Researcher: The target is a thioesterase domain-containing protein from Microthrix: MTFTGIPNPTDFAALPSEATEKWGTFPGHMGGANFAQLVGLQLEEVRADYARMRVPWRPEIRQPAGMMHGGALATLVDTVVVPAIACAYEQVPVMLTLNLSLSYLGGILDSDAIAHGWVTRRGRSIVFCEAVVADESGNLAVRGTLTYKVSTPRPTN
The starting binder is a 68-residue minibinder: SRYRLTVQEIPLLGGRVMLVASIFRLNDDGSIVVVARARVEAPKEEAESDPSIVRDLIEEAIRKLAQQ

Here is the predicted structure of the unmutated complex.
């Protein structure tokens, strides 16, 4: 854990090779049309219980005062923990956000937003995560805590 | 190490899009990390109808990777 509360990625274990294959292009072509793609989220790094993602700055996601919209940052936080959680499983589980709690500590202006998300506790069906978002200069913008429900995907007929 | 390339389209105002090409390295230790990225903005219709836009974008990302 760095001084700013940003985790060091090398503190997280590597993925098994087969799990890596499933998540190497998230959220790209894996999700088809989805909200993460609409907001513009881009994967940067995945390890066991850890991921990093970015959203590029653009006027379309600003809020009225000119900073990056808090809703875009919330989407980034909620999404960055998905690969961090799911890579522990052989099959992608059904994943549901049960709680997303955010502290908006600073604004992001004329900079991409970079989120780090990690698992803090993994139960059988409930997974607890944390996330932080910083701008490209390392200024902390958001701190978040999350609770996810994970379950086996429903069979299809 | 294995590499994967993705191209992502991000909507912009005014009928424009941002295209982003990303190259990921799948490391032997199991980590996945972006190692090169390039982006370009274009009118949506041109991005969809002119294959040189995506081709040039991909070549830029590959060039950035090769410069490491």
């Amino acid at each position: 854990m760095t001084f700013t509360g940003i985790p060091n990625p090398t503190d997280f274990a590597a993925l098994p090779s087969e799990a890596t294959e499933k998540w190497g292009t998230f959220p790209g072509h894996m999700g088809g049309a989805n909200f993460a793609q609409l907001v513009g989220l881009q994967l940067e790094e995945v390890r066991a219980d850890y991921a990093r993602m970015r959203v590029p700055w653009r006027p379309e996601i600003r809020q009225p005062a000119g900073m990056m919209h808090g809703g875009a940052l919330a989407t980034l936080v909620d999404t960055v923990v998905v690969p961090a959680i799911a890579c522990a499983y052989e099959q992608v589980p059904v994943m549901l956000t049960l709680n997303l709690s955010l502290s908006y500590l600073g604004g992001i202006l004329d900079s991409d937003a970079i989120a780090h998300g990690w698992v803090t506790r993994r139960g059988r069906s409930i997974v607890f995560c944390e996330a932080v978002v910083a701008d490209e200069s390392g200024n902390l913008a958001v701190r978040g805590t999350l609770t996810y429900k994970v379950s086996t995907p429903r069979p299809t007929n | 190490s294995r590499y994967r390339l993705t191209v992502q389209e991000i909507p912009l105002l005014g009928g424009r899009v941002m295209l982003v090409a990303s190259i990921f390295r799948l490391n032997d230790d199991g980590s996945i990390v972006v190692v090169a990225r390039a982006r370009v903005e274009a009118p949506k219709e041109e991005a969809e109808s002119d294959p040189s836009i995506v081709r040039d974008l991909i070549e830029e990302a590959i060039r950035k990777l090769a410069q490491q």
Which part of the target is in play?

Modeller: A helix from T20 to T25, the strand from Q42 to R47, and nearby loops that include A14 to S17, G40 and P56 to E60. Acidic E21, E44, E45 and E60 sit among basic R47, R52, R54 and R58, so charge matters as well as shape. The starting binder has no reliable modelled placement. Nothing here is measured: structures and binding effects alike are computed predictions.

Researcher: The first step is L13F/L26F, in binder strands 1 and 2. With no reliable starting pose, the old contacts are unknown. Does the pair raise binding?

Modeller: It does, plainly, by prediction, and both mutations are carried forward. F13 now rests against the target's P59 and E60, with a backbone H-bond to E60, and F26 covers T20 and E21. The larger aromatic rings probably offer more contact surface, though the two effects can't be separated.

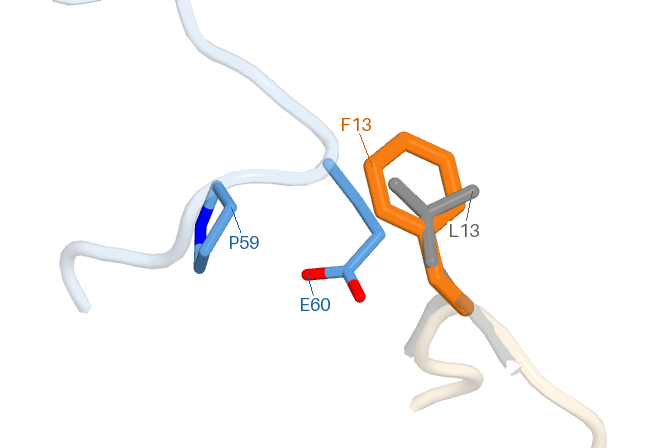
L13F beside the target's P59 and E60, with the old side chain gray, the new one orange and the target's residues blue. Only one of the repeated predictions is pictured each time, with dashes for its possible hydrogen bonds; the description keeps to bonds found in a majority of the models.

Researcher: Next is I10Y/F26L/S31R. In the incumbent, I10 on strand 1 packs against the target's G40, P56 and R58, F26 against T20 and E21, and S31 on strand 3 against R47. How does this binder compare with the incumbent?

Modeller: It is predicted to bind far worse, so the incumbent stays. The model finds no dependable pose, hence no new contacts to read. One likely problem is S31R, which brings a positive charge towards the target's R47, but the three mutations share the blame.

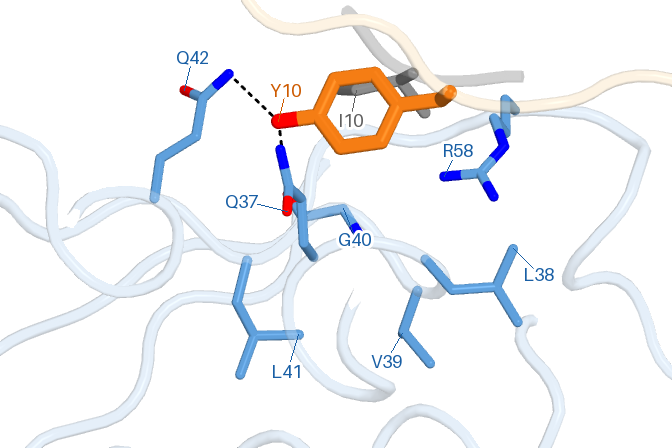
I10Y near the target's Q37, G40, Q42 and R58.

Researcher: R2K/I10H keeps a positive charge at position 2, where R2 on strand 1 forms a salt bridge with the target's E21. I10 still packs on G40, P56 and R58. What happens to binding?

Modeller: Binding probably deteriorates, and the incumbent is kept. The placement becomes uncertain again. Histidine is more polar than isoleucine, which may suit I10's packing role poorly, but R2K could contribute too.

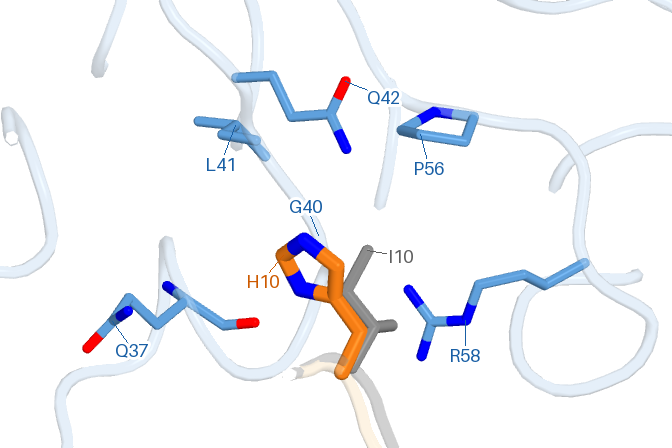
I10H near the target's G40, P56 and R58.

Researcher: R37E/R39A changes two strand 3 arginines. R37 packs on the target's Q42, H-bonds to the backbone of L43 and forms a salt bridge with E44, though it lies near the like-charged R54. R39 pairs with D112 and also sits close to R54. Does this raise binding?

Modeller: It doesn't; the model expects a large drop, and neither mutation is kept. No trustworthy interface remains to inspect. R37E probably swaps attraction to the target's E44 for repulsion, while the share due to R39A is unknown.

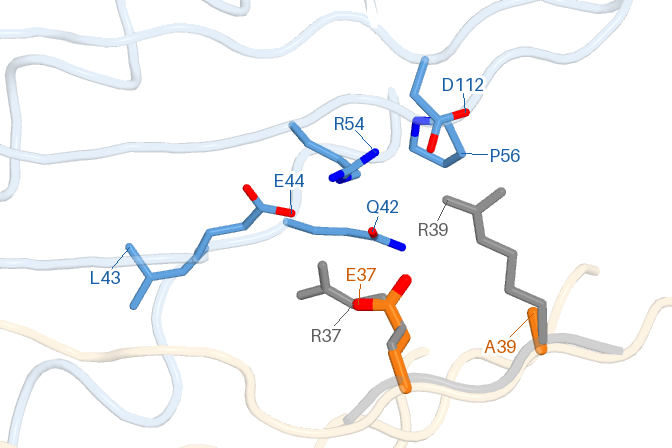
R37E/R39A laid onto the earlier design's pose, near the target's E44, R54 and D112.

Researcher: R37E returns with D29Y. D29, in a binder loop, packs on the target's A14 and forms a salt bridge with R47. R37's contacts are as before. How does the binder compare?

Modeller: It is predicted to bind much worse than the incumbent, which remains in place. Again the pose can't be relied on. Tyrosine has no negative charge to offer R47, so D29Y probably costs a salt bridge, on top of the charge reversal at position 37.

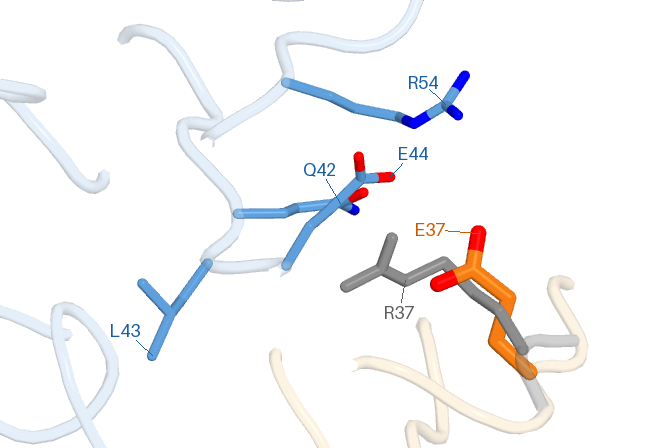
R37E laid onto the earlier design's pose, near the target's Q42, L43, E44 and R54.

Researcher: D56N is a single mutation on helix 2, where D56 has no steady contact with the target. What happens to binding?

Modeller: Binding probably stays level, and the incumbent is unchanged. N56 doesn't touch the target either. A backbone H-bond from the binder's G30 to T20 appears elsewhere, without a predicted gain. Position 56 probably lies too far from the target to matter much.

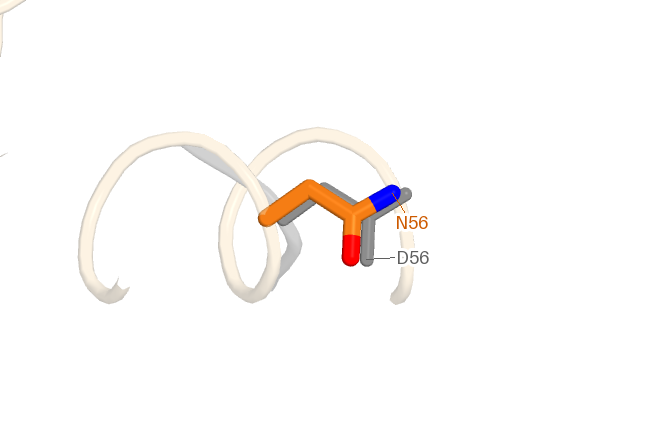
D56N on the binder's helix 2, with no target residue close enough to be drawn.

Researcher: F24Y, also alone, adds a hydroxyl on strand 2. F24 packs on the target's L43. Does it raise binding?

Modeller: It doesn't; predicted binding is flat, so F24 stays. Y24 keeps the packing and adds an H-bond to the backbone of L43, while the binder's V33 loses its contact with E45. That loss may offset the new bond.

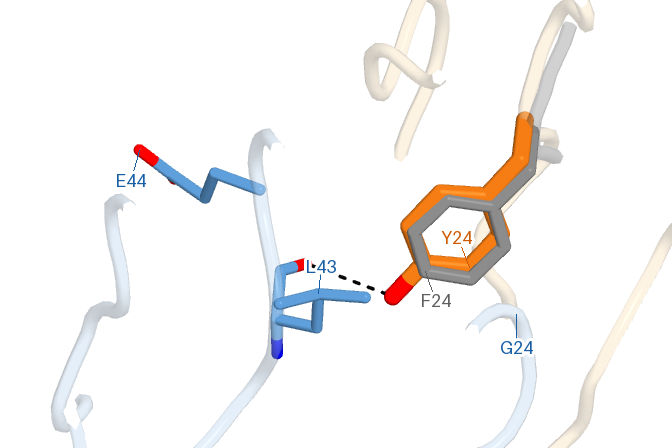
F24Y near the target's G24, L43 and E44.

Researcher: Q8N/V33L/R39Y covers two strands. Q8 on strand 1 H-bonds to the backbone of the target's L41. On strand 3, V33 packs on E45, and R39 pairs with D112 while sitting near R54. How does the binder compare with the incumbent?

Modeller: It is predicted to bind better, and all three mutations join the incumbent. N8 H-bonds to Q42 instead, L33 still packs on E45, and Y39 has no steady contact. Contacts from M18 to P56 and from R37 to Q42 disappear. Removing R39's positive charge from near R54 may help, even without the D112 salt bridge, but the gain belongs to the trio.

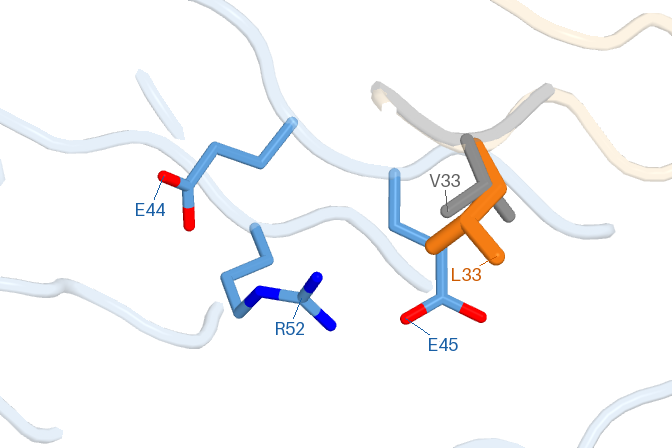
V33L near the target's E44, E45 and R52.

Researcher: Now I32Q/R37E. I32 on strand 3 packs on the target's T20 and V46 and shares a backbone-to-backbone H-bond with V46. R37 H-bonds to the backbone of L43 and pairs with E44, still near R54. What happens to binding?

Modeller: Binding probably deteriorates sharply, and the incumbent holds. The model can't place this variant with confidence. Glutamine puts a polar group where I32 packs on V46, a likely penalty, but R37E is present too.

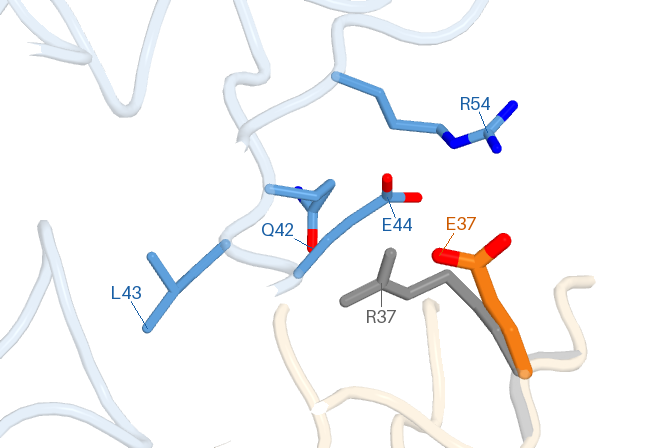
R37E laid onto the earlier design's pose, near the target's Q42, L43, E44 and R54.

Researcher: D29Y/S31D removes one acid and adds another two residues along. D29 packs on the target's A14 and pairs with R47, and S31 packs on R47. Does this raise binding?

Modeller: It doesn't; a large loss is predicted, and both residues revert. No firm pose emerges. D31 could in principle attract R47, but evidently doesn't make up for whatever the pair disrupts. Loss of the D29 salt bridge is a plausible part of it.

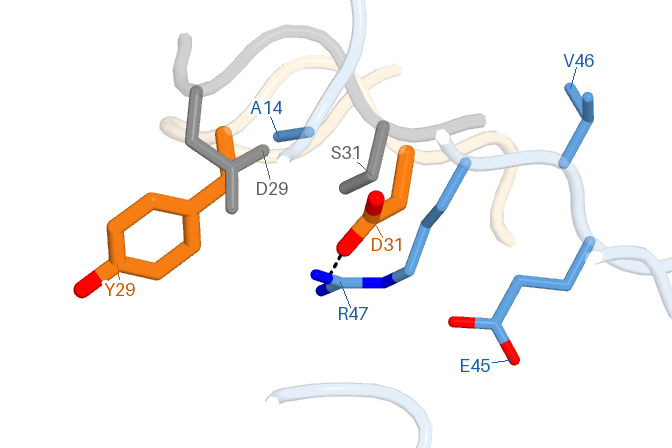
D29Y/S31D near the target's A14, E45, V46 and R47.

Researcher: I32L is tested alone. I32 packs on the target's T20 and V46, with that backbone pairing to V46. How does the binder compare?

Modeller: It is predicted to bind better than the incumbent, and L32 is carried forward. L32 keeps the old contacts and the backbone H-bond, and also reaches W23 and L43. The extra nonpolar contact is the likely reason, and here the credit goes to one mutation.

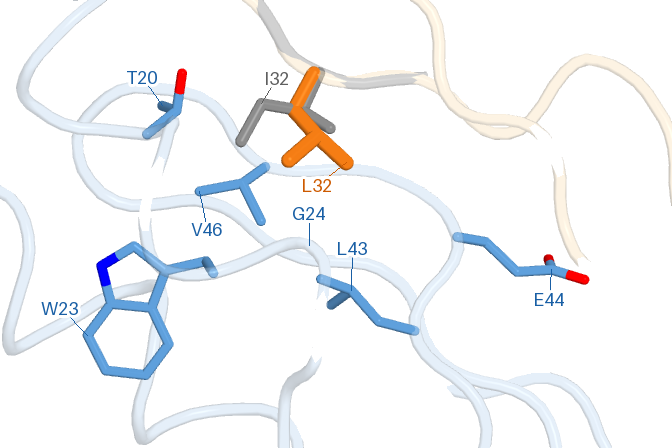
I32L near the target's T20, W23, L43 and V46.

Researcher: I10F/V34L enlarges two nonpolar side chains. I10 packs on the target's G40, P56 and R58. V34 on strand 3 packs on E44 and pairs with it backbone to backbone. What happens to binding?

Modeller: Binding probably falls a long way, so I10 and V34 stay. The placement is lost. Greater bulk may not fit at one or both positions, but the step can't say which.

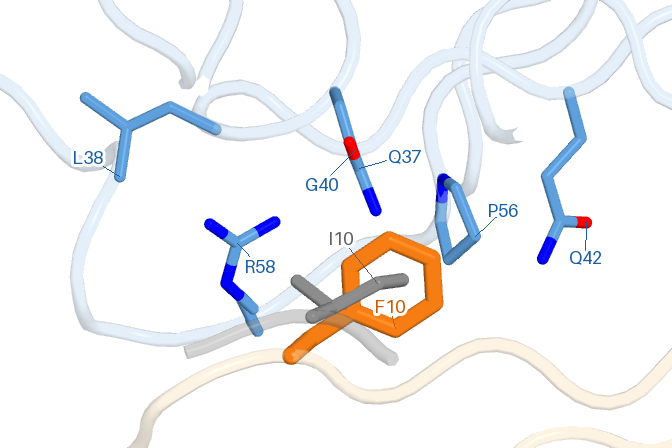
I10F near the target's G40, Q42, P56 and R58.

Researcher: F13L/L33K/V34E reverses an earlier mutation and adds two charges. F13 packs on the target's P59 and E60, with a backbone H-bond to E60. L33 packs on E45, and V34 on E44 with its backbone pairing. Does it raise binding?

Modeller: It doesn't; the model predicts a severe loss and no stable pose, and the incumbent stands. V34E probably sets a negative charge against the target's E44. F13L and L33K can't be judged separately.

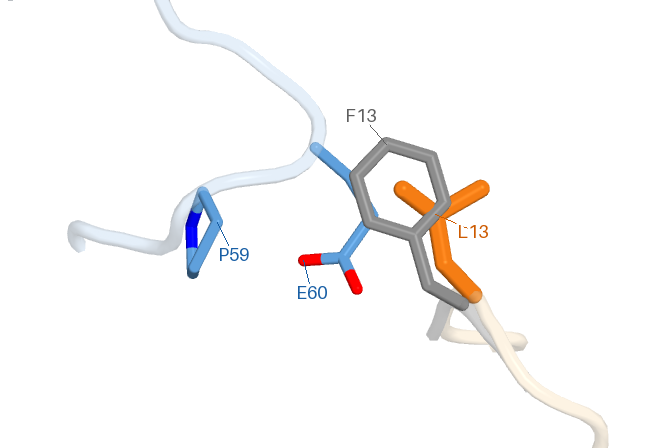
F13L laid onto the earlier design's pose, near the target's P59 and E60.

Researcher: L33V/V34E keeps position 33 nonpolar. L33 still packs on the target's E45, and V34 on E44. How does the binder compare?

Modeller: It is predicted to bind far worse than the incumbent, which is retained. There is again no pose to interpret. Repulsion between E34 and E44 remains a reasonable suspicion, with L33V a possible contributor.

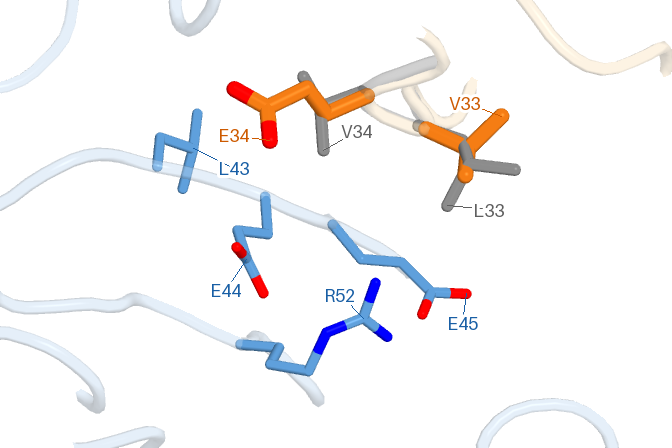
L33V/V34E laid onto the earlier design's pose, near the target's E44 and E45.

Researcher: S1P/T6V works at the start of the chain. S1 has no steady target contact, and T6 on strand 1 packs on the target's T25. What happens to binding?

Modeller: Binding probably improves, plainly, and both mutations are adopted. P1 still touches nothing steadily, and V6 still packs on T25. The contacts don't explain the gain.

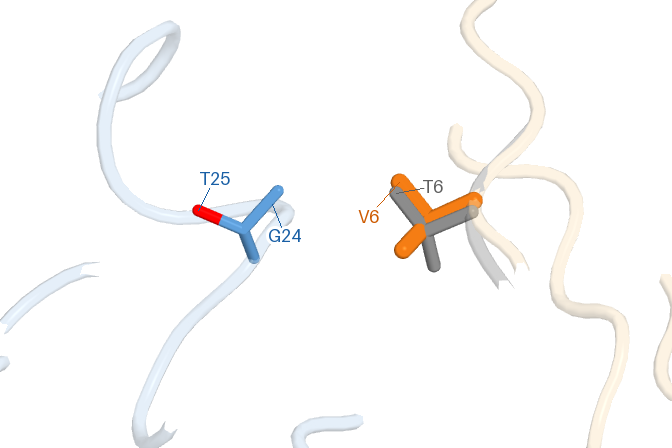
T6V near the target's G24 and T25.

Researcher: I10Y comes back with L32M. I10 packs on the target's G40, P56 and R58, and L32 on T20, W23, L43 and V46, with its backbone H-bond to V46. Does this raise binding?

Modeller: It doesn't; binding is predicted to drop far, and the incumbent remains. This time the pose is readable. M32 keeps every L32 contact. Y10 packs on Q37, G40 and Q42 and H-bonds to the backbone of L41, but gives up P56 and R58. Contacts from N8 and V20 to Q42, and from F24 to L43, also go, outweighing new ones from R37 and Y39 to Q42. The bulkier, more polar tyrosine may be what shifts them.

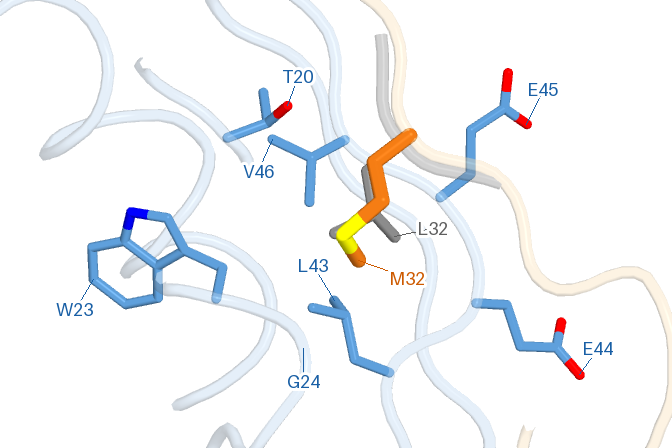
L32M near the target's T20, W23, L43 and V46.

Researcher: S22Q/V34S/Q67A spans strand 2, strand 3 and helix 2. S22 just grazes the target's Q42, V34 packs on E44 with its backbone pairing, and Q67 touches nothing steadily. How does the binder compare?

Modeller: It is predicted to bind far worse than the incumbent, so none is kept. Q22 H-bonds to the backbone of L43, S34 retains V34's contacts, and A67 is still uninvolved. N8 loses Q42, I10 loses P56 and L12 loses R58. Those losses may matter more than Q22's new bond, but their cause isn't isolated.

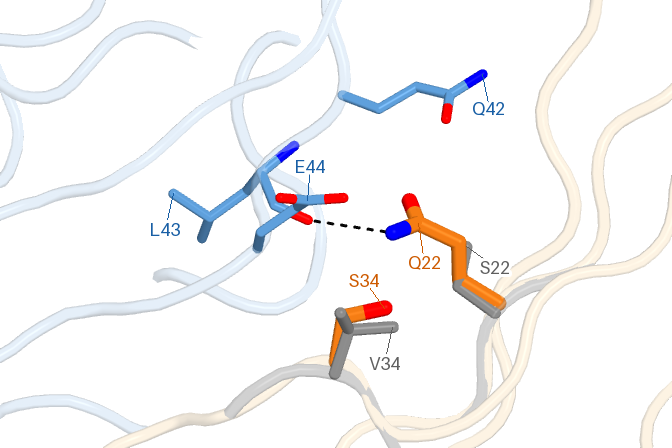
S22Q/V34S near the target's Q42, L43 and E44.

Researcher: S22Q alone, then, with S22 still grazing the target's Q42. What happens to binding?

Modeller: Binding probably deteriorates greatly even so, and S22 stays. Q22 again H-bonds to the backbone of L43, but R37 loses its own H-bond to that backbone. M18 gains R58, and R37 packs on R54. One bond replacing another doesn't explain so large a drop.

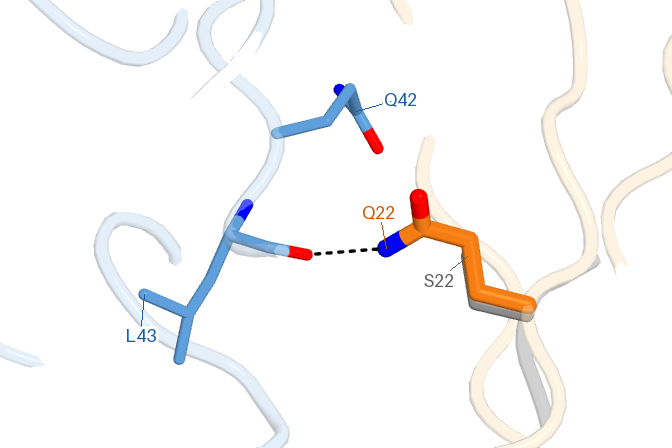
S22Q near the target's Q42 and L43.

Researcher: V6F/V20S enlarges one side chain and shrinks another. V6 packs on the target's T25, and V20 on strand 2 packs on Q42. Does it raise binding?

Modeller: It doesn't; binding is predicted to be worse, and both valines stay. F6 packs on G24 and T25, S20 H-bonds to Q42, and D29 gains A14. But R4 loses its H-bond to the backbone of E21, N8 loses Q42, and I10 loses P56. The local gains probably don't cover those losses.

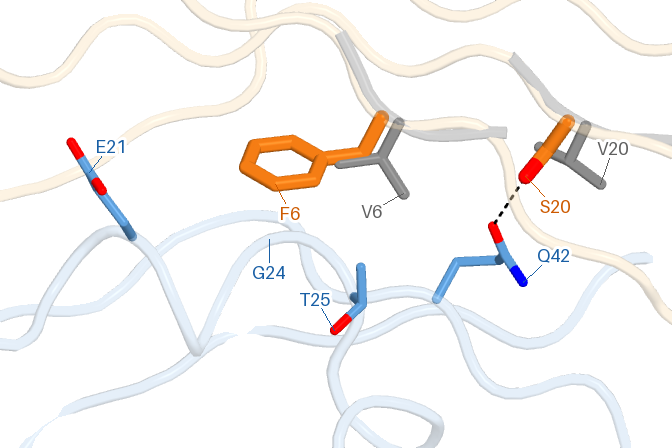
V6F/V20S near the target's E21, G24, T25 and Q42.

Researcher: Which design is best overall, then?

Modeller: The incumbent from the S1P/T6V step, predicted to bind far better than the start and now confidently placed. It carries S1P, T6V, Q8N, L13F, L26F, I32L, V33L and R39Y: PRYRLVVNEIPLFGGRVMLVASIFRFNDDGSLLVVARAYVEAPKEEAESDPSIVRDLIEEAIRKLAQQ

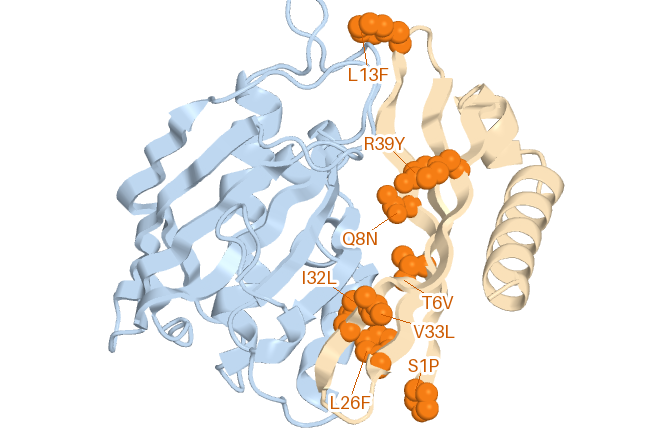
The whole final complex, with the target pale blue, the binder pale orange and the side chains that differ from the start shown as orange spheres.

Researcher: What does this target want from a binder?

Modeller: The predictions favor a strand 3 that pairs with the target's E44 and V46 through its backbone. Position 32 wants a nonpolar side chain, with leucine better than isoleucine, to cover T20, W23, L43 and V46. Valine is the safest choice at 34: every replacement fails, though always in company, and glutamate there faces E44.

Charges should complement the target: R2 towards E21, R37 towards E44, D29 towards R47. R37E fails in all three combinations that include it, and D29Y in both of its own.

On strand 1, isoleucine at 10 suits G40, P56 and R58; tyrosine, histidine and phenylalanine all appear in losing combinations, never alone. Phenylalanine at 13 and 26 is favored as a pair, and valine at 6 arrives in a winning pair. Position 24 accepts phenylalanine or tyrosine equally.

The clearest thing to avoid is S22Q, which is costly by itself despite gaining an H-bond. A new contact is worth little if it disturbs the ones already in place.